# Fitting a minibinder to the helices of an MpsC domain

A lone tyrosine stands out among the leucines, isoleucines and charged side chains of a mostly helical patch on our target, a bacterial Na+-translocating membrane potential-generating system MpsC domain-containing protein.

Target sequence: MSKKTKGQIEAEISELIMKFEKEYIGRGPQNIKTYIIEDNILIKEKGVLTLAEQQLAKEETGVKLIKELRVKLIENSREILSTLIKDITSLDVLAVHSDISTENGERIIVFSLEENLERKIMSK

Starting minibinder, 66 residues long: DKEAVKKKRRKKADIIVESVNNEEDAIKAIHALFQYLDASFESGDFDRKEAIDFIKYFLKVLDAKQ

Folding the sequences together gives this model.
């Protein structure tokens, strides 16, 4: 890794994820924050629900469908997202985990990495 | 006629999914679905039950393409 700080890398990841979502999904979250924690990258997003999803979330069947659609999105995005993370971090992504809360319109994404990125950044 | 409207909507889903050949295409298809749903709710063309039925069909057709 170059001489970037942990915070700079976190910001770069946030920018790339936002760009990906706007380009491929047509909109991004209202807010995105990235945390590098050991061998994981945690991304928290706010304001992720579309107008239609907000309407669908008013009943249980709609919530289920929102989650299915979001799972489909992340499953189809896995390779692209893993490549983006590898380009920034030089580490392979072992797993991608995601869940969306229809109650407050928040989403988490976790990239599990092949090794401890936090330690790698802080080492010389 | 509810069945005629349902068939027209299903043809829209078929058209959106028709060109899906890879994972990037599937993302774009889901994006098109969200755009259609937002427009349909704003115009009053859908109630929630109709939207749920449409999304279930969309997912079925998308799964068959993948």
């Amino acid at each position: 890794m170059s001489k970037k700080t942990k915070g700079q890398i976190e910001a770069e990841i946030s920018e790339l994820i936002m760009k990906f979502e706007k380009e491929y999904i047509g909109r991004g979250p209202q807010n995105i924050k990235t945390y590098i924690i050991e061998d994981n990258i945690l991304i928290k997003e706010k304001g992720v629900l579309t107008l239609a999803e907000q309407q669908l979330a008013k009943e249980e069947t709609g919530v289920k469908l929102i989650k299915e659609l979001r799972v489909k999105l992340i499953e189809n995005s896995r390779e692209i997202l893993s490549t983006l993370i590898k380009d920034i971090t030089s580490l392979d992504v072992l797993a991608v985990h995601s869940d969306i809360s229809t109650e407050n319109g928040e989403r988490i994404i976790v990239f599990s990495l092949e090794e401890n990125l936090e330690r790698k950044i802080m080492s010389k | 006629d509810k069945e005629a409207v349902k068939k027209k909507r299903r043809k829209k889903a078929d058209i959106i999914v028709e060109s899906v050949n890879n994972e990037e295409d599937a993302i774009k298809a889901i994006h098109a679905l969200f755009q259609y749903l937002d427009a349909s709710f704003e115009s009053g063309d859908f109630d929630r039950k109709e939207a749920i039925d449409f999304i279930k069909y969309f997912l079925k057709v998308l799964d068959a393409k993948q």

The binder met this patch mainly through helices 2 and 3. Each round made changes to the current lead, the best binder so far, and was compared with it. All structures and shifts in binding came from a computational model, and none was measured.

## Round 1: positions 31 and 38

Changing histidine 31 to phenylalanine and aspartate 38 to histidine produced a far weaker predicted binder. On helix 2, His31 had hydrogen-bonded to the backbone of target Ile25, and Asp38 to that of target Ala52. The variant could not be placed reliably, so the loss of those bonds is only a possible cause.

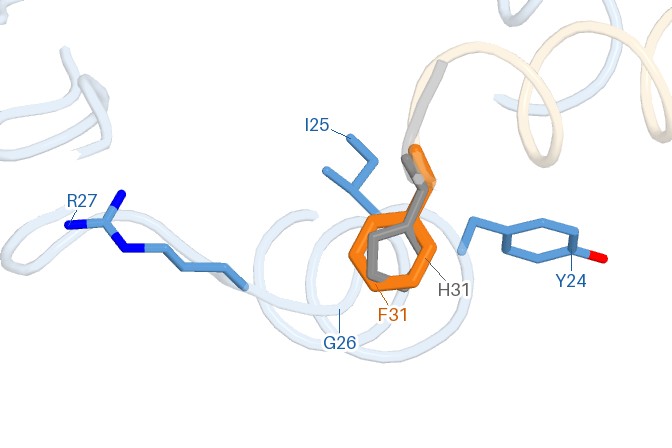
Histidine 31 to phenylalanine near target Ile25 and Gly26, with the old side chain gray, the new one orange and target residues blue. In every panel, a dashed line is a polar contact in that particular model; the description keeps to bonds found in a majority of the models.

## Round 2: positions 23, 24, 37 and 66

Following glutamate 23 to proline, glutamate 24 to aspartate, leucine 37 to lysine and glutamine 66 to isoleucine, predicted affinity fell sharply. The original residues had touched target Tyr24, Ala52 and Asn76. With no trustworthy pose, no single change could be blamed.

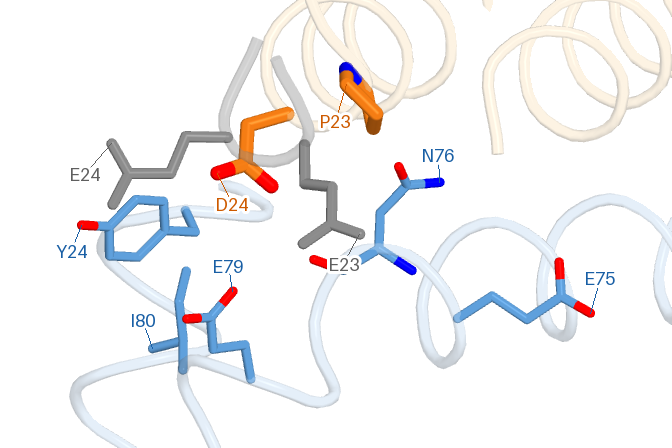
Glutamate 24 to aspartate and glutamate 23 to proline, overlaid on the earlier pose near target Tyr24 and Asn76.

## Round 3: positions 24 and 34

Glutamate 24 to glutamine with phenylalanine 34 to aspartate was expected to weaken the complex greatly. Binder Phe34 had rested against target Thr50, Glu53 and Leu69. Aspartate formed a salt bridge with target Arg70, but gave up that packing and put a negative charge beside Glu53, probably a poor trade. Binder position 24 also lost its hydrogen bond to target Tyr24.

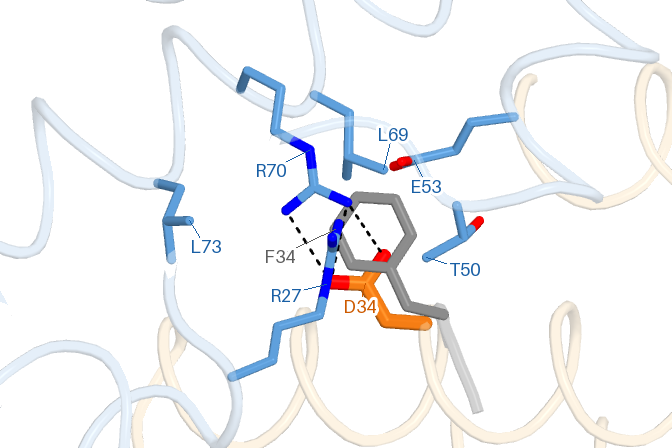
Phenylalanine 34 to aspartate among target Thr50, Glu53, Leu69 and Arg70.

## Round 4: positions 23 and 59

Glutamate 23 to tryptophan and leucine 59 to tyrosine seemed, in the model, strongly unfavorable to binding. Binder Glu23 had touched target Asn76, while Leu59 on helix 3 lay against target Glu68, Leu69 and Lys72. The rings may have been too bulky, but no dependable pose emerged to show it.

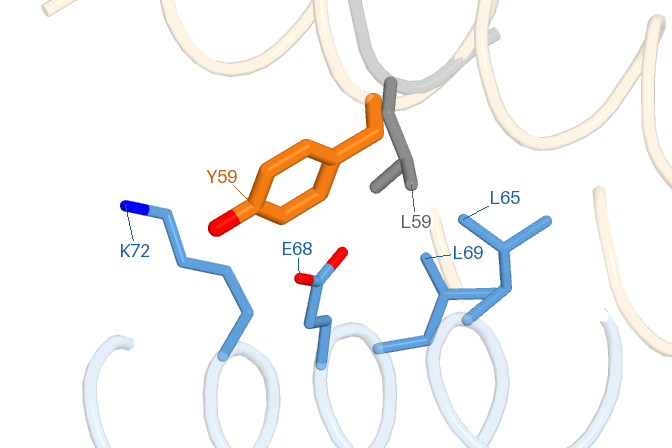
Leucine 59 to tyrosine beside target Glu68, Leu69 and Lys72.

## Round 5: positions 31 and 35

For histidine 31 to tyrosine with glutamine 35 to arginine, predicted binding was higher, and the variant became the current lead. Tyr31 gave up histidine's backbone hydrogen bond but lay against both Tyr24 and Ile25 of the target. Binder position 35 made no lasting contact before or after. The larger ring may have helped, though neither change was tried alone.

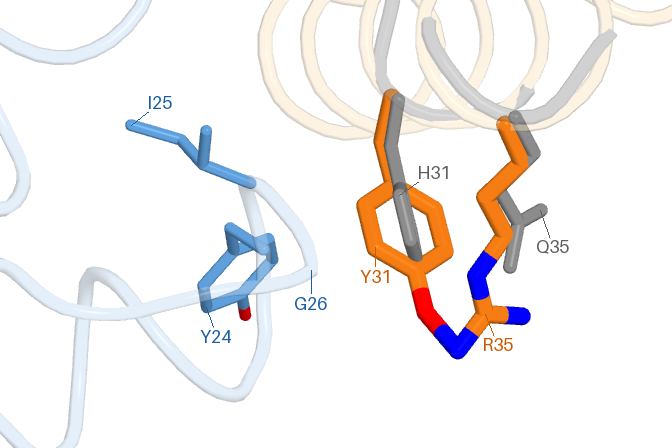
Histidine 31 to tyrosine and glutamine 35 to arginine near target Tyr24 and Ile25.

## Round 6: positions 37 and 48

After leucine 37 to histidine and arginine 48 to phenylalanine, the binder was predicted to bind far more loosely. Its Leu37 had grazed target Ala52, and its Arg48 had formed a salt bridge with target Glu59. The new placement was too uncertain to explain the drop.

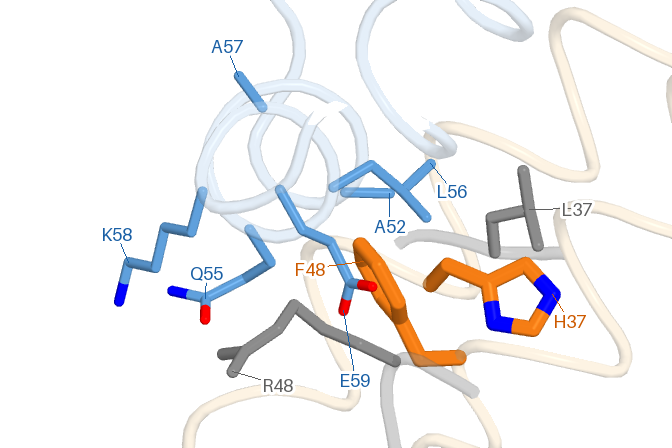
Arginine 48 to phenylalanine and leucine 37 to histidine, overlaid on the earlier pose near target Ala52, Gln55 and Glu59.

## Round 7: positions 48 and 63

Changing arginine 48 to alanine and aspartate 63 to threonine left a weaker predicted binder. Helix 3 lost its salt bridges to target Glu59 and Lys72, although Thr63 hydrogen-bonded to the latter. Ala48 only brushed target Leu56 and Glu59, so thinner packing may also have mattered.

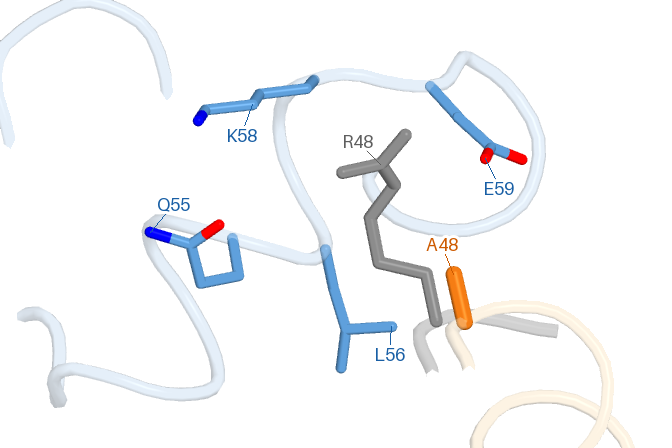
Arginine 48 to alanine beside target Leu56 and Glu59.

## Round 8: positions 34 and 55

Following phenylalanine 34 to methionine and isoleucine 55 to valine, computed affinity increased, and both changes were carried forward. Met34 kept only target Thr50 from the ring's former neighbors, while Val55 held target Leu65 and Leu69 but left Leu56. Binder Arg35 gained a hydrogen bond to the backbone of target Tyr24. Slimmer side chains may have let the helices settle, though the contacts offer no clear explanation.

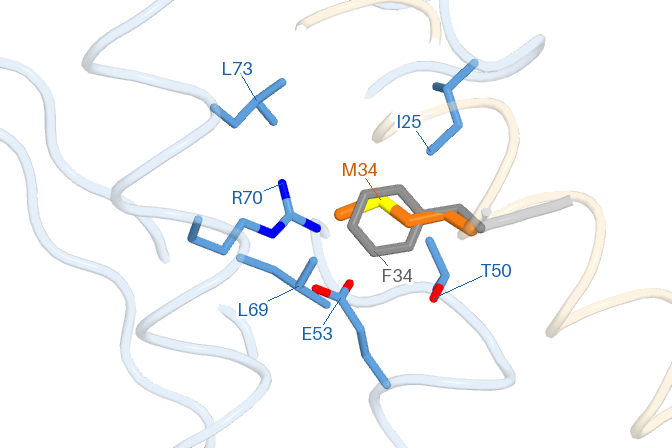
Phenylalanine 34 to methionine among target Thr50, Glu53 and Leu69.

## Round 9: positions 41 and 63

Phenylalanine 41 to glutamine with aspartate 63 to tyrosine was expected to weaken the complex substantially. On helix 2, Gln41 still reached target Gln55 but lost Ala52. Binder Tyr63 traded a salt bridge with target Lys72 for packing and a hydrogen bond to target Glu68. Losing either the ring or the charge pair could have been costly.

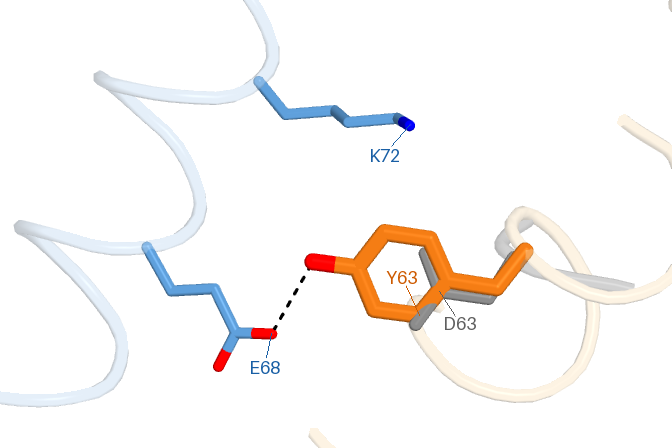
Aspartate 63 to tyrosine beside target Glu68 and Lys72.

## Round 10: positions 9, 15, 23 and 48

Arginine 9 to aspartate, isoleucine 15 to glutamate, glutamate 23 to proline and arginine 48 to isoleucine together seemed favorable to modelled binding. This variant became the current lead.

Binder Pro23 kept contact with target Asn76 while removing a negative charge near target Glu79. Binder Ile48 surrendered the salt bridge to target Glu59, but reached Leu56 and removed a positive charge near Lys58. Less repulsion and more nonpolar packing are plausible reasons. The helix 1 changes at 9 and 15 made no stable target contact, but could have acted indirectly.

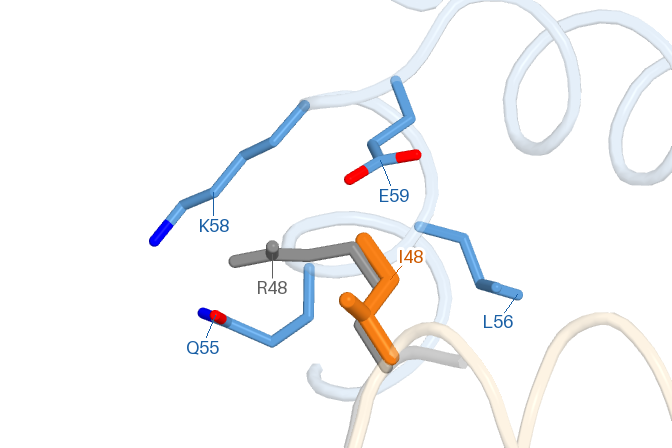
Arginine 48 to isoleucine near target Leu56, Lys58 and Glu59.

## Round 11: positions 23, 27, 31 and 56

For proline 23 to aspartate, isoleucine 27 to valine, tyrosine 31 to phenylalanine and lysine 56 to arginine, predicted binding was much lower. Each position kept its packing partners, although the hydrogen bond that binder Tyr31 now made to target Arg70 disappeared, and binder Leu59 left target Glu68. Such modest shifts do not readily explain the large drop.

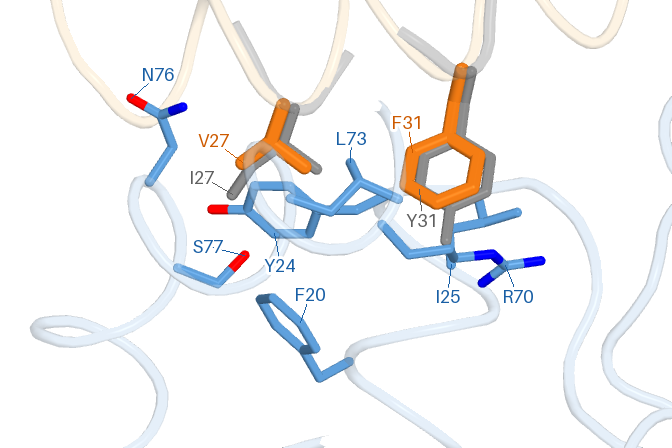
Isoleucine 27 to valine and tyrosine 31 to phenylalanine near target Tyr24, Arg70 and Leu73.

## Round 12: positions 31 and 41

After tyrosine 31 to valine and phenylalanine 41 to histidine, the binder was expected to bind about as before, and the current lead stayed. Val31 touched only target Ile25, and His41 only target Gln55. A new hydrogen bond from binder Asp38 to target Thr50 may have offset the losses, which included contacts with target Tyr24.

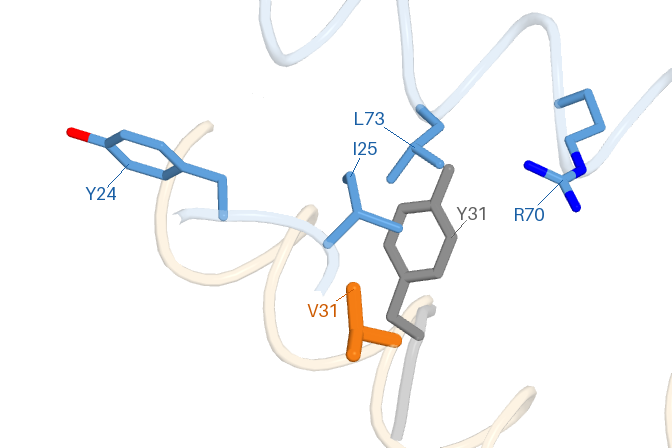
Tyrosine 31 to valine near target Ile25, Arg70 and Leu73.

## Round 13: positions 33 and 48

Changing leucine 33 to glycine and isoleucine 48 to valine gave a much weaker predicted binder. Gly33 had no side chain to reach target Leu69, and Val48 merely skimmed target Leu56 and Glu59. Besides stripping away nonpolar surface, glycine may have destabilized helix 2.

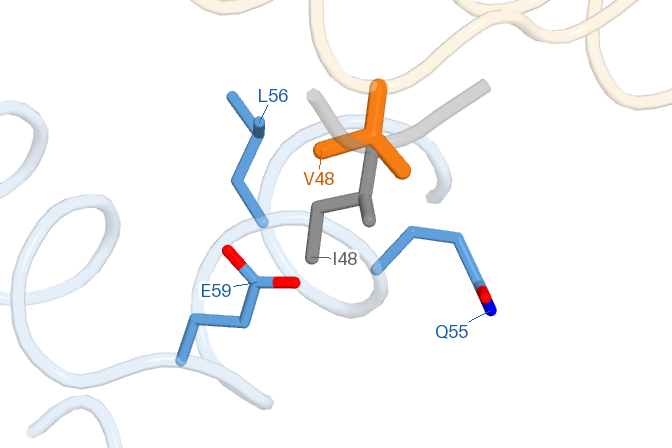
Isoleucine 48 to valine beside target Leu56 and Glu59.

## Round 14: positions 23 and 37

Following proline 23 to lysine and leucine 37 to valine, computed affinity decreased steeply. The new residues still touched target Asn76 and Ala52, respectively, but binder Asp38 lost its hydrogen bonds to the backbone of target Leu51 and Ala52. The damage may therefore have been indirect.

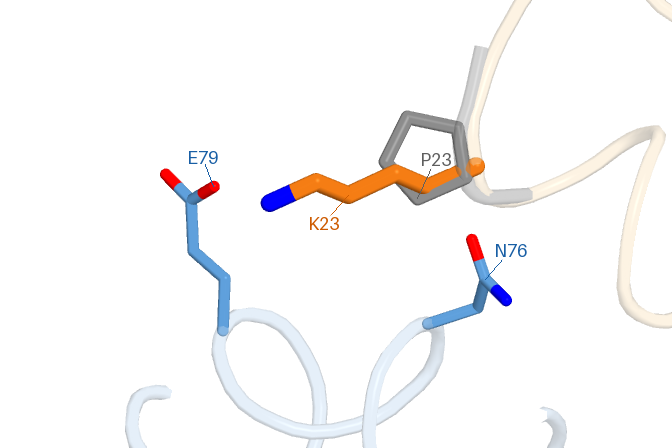
Proline 23 to lysine near target Asn76 and Glu79.

## Round 15: positions 24 and 52

Glutamate 24 to valine with isoleucine 52 to phenylalanine was expected to leave the complex far weaker. Val24 could not keep the hydrogen bond to target Tyr24. On helix 3, Phe52 left target Thr61 and spread onto Leu56, Glu59 and Gly62. Contacts shifted along helix 2 too, suggesting that the binder sat differently.

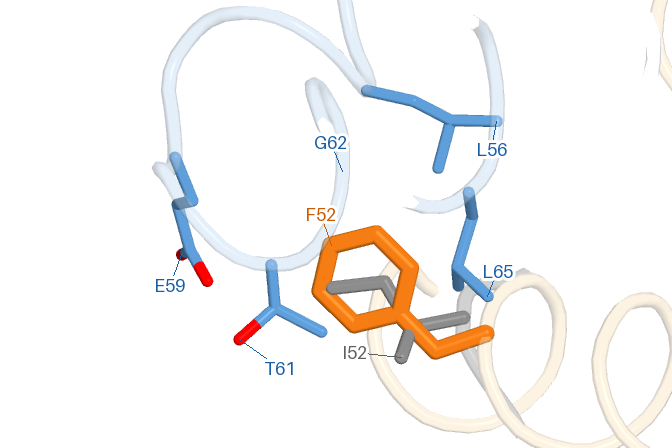
Isoleucine 52 to phenylalanine among target Leu56, Thr61 and Leu65.

## Round 16: positions 30 and 37

Isoleucine 30 to valine and leucine 37 to phenylalanine appeared unfavorable to predicted binding. The shorter Val30 kept target Leu69 and Leu73 but lost Lys72, and Phe37 found no partner beyond target Ala52. Binder Leu33 also slipped off target Leu69, pointing to looser central packing.

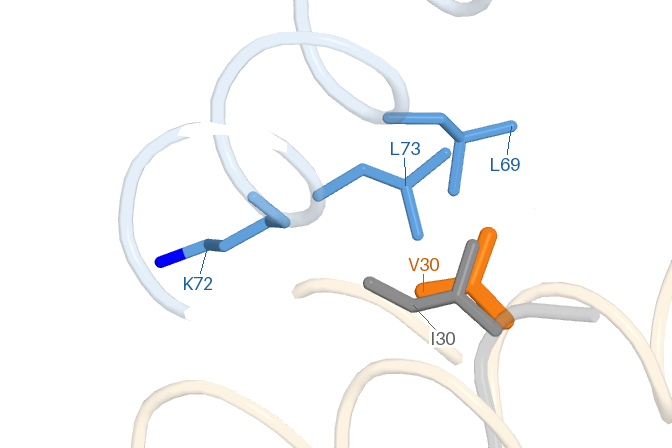
Isoleucine 30 to valine beside target Leu69, Lys72 and Leu73.

## Round 17: positions 31 and 41

For tyrosine 31 to phenylalanine with phenylalanine 41 to tyrosine, modelled binding was roughly steady, so the current lead remained. Phe31 kept target Ile25 and Leu73 without the hydrogen bond to Arg70, suggesting that bond was dispensable. Binder Tyr41 retained target Gln55 but lost Leu51.

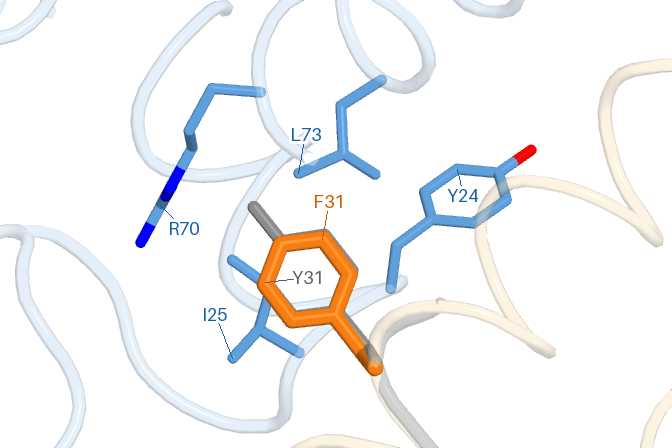
Tyrosine 31 to phenylalanine near target Ile25, Arg70 and Leu73.

## Round 18: positions 41, 42, 48 and 58

After phenylalanine 41 to tyrosine, glutamate 42 to glutamine, isoleucine 48 to leucine and phenylalanine 58 to glutamine, the predicted grip was far looser. Binder Leu48 kept the same partners, and Tyr41 had been tolerated in round 17. Suspicion thus falls more on Gln58, which lost the ring's contact with target Leu69, and Gln42, which left target Leu51.

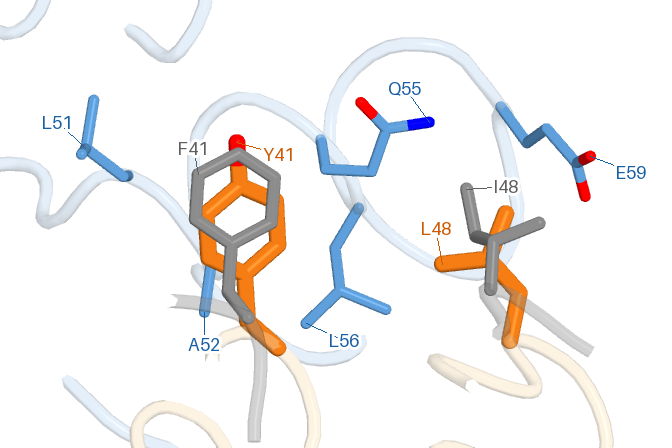
Isoleucine 48 to leucine and phenylalanine 41 to tyrosine near target Leu51, Gln55 and Leu56.

## Round 19: positions 26, 38, 41 and 46

Changing alanine 26 to phenylalanine, aspartate 38 to asparagine, phenylalanine 41 to isoleucine and phenylalanine 46 to serine yielded a far weaker predicted binder. Ala26 had sat against target Asn76, while the others, including Phe46 in a binder loop, had held target Leu51, Ala52 and Gln55. Without a credible pose, the cause stayed unresolved.

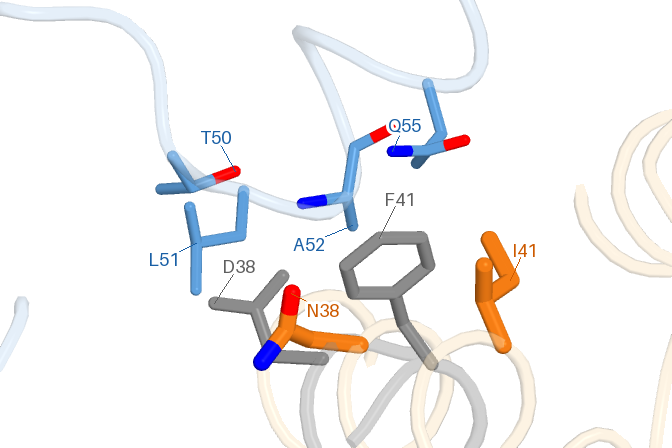
Aspartate 38 to asparagine and phenylalanine 41 to isoleucine near target Leu51, Ala52 and Gln55.

## What this target wants

The best design came from round 10, retained the changes from rounds 5 and 8, and was predicted to bind far better than the start, with a confidently modelled interface.

Final sequence: DKEAVKKKDRKKADEIVESVNNPEDAIKAIYALMRYLDASFESGDFDIKEAIDFVKYFLKVLDAKQ

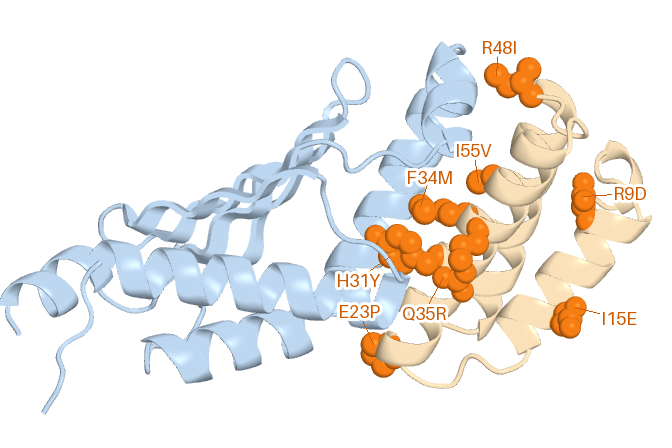
The final complex, with the target pale blue, the binder pale orange and side chains that differ from the start as orange spheres.

The predictions favor a continuous nonpolar face, with binder Ile27, Ile30, Leu33, Ile52, Val55, Phe58 and Leu59 covering target Leu65, Leu69 and Leu73. They also favor methionine at binder position 34, proline at 23 and isoleucine at 48, though changes always came in groups, so each preference is an inference. Binder position 31 accepted tyrosine, phenylalanine or valine against target Ile25, and position 41 accepted several aromatic rings against target Gln55.

Around that face, the predictions favor keeping the binder's acidic anchors: Glu24 for target Tyr24, Asp38 for the backbone of target Leu51 and Ala52, and Asp63 for target Lys72. They argue against replacing binder Leu37, putting an acid at 34, adding bulky rings at 52 or 59, or cutting away nonpolar surface at 30, 33, 48 or 58.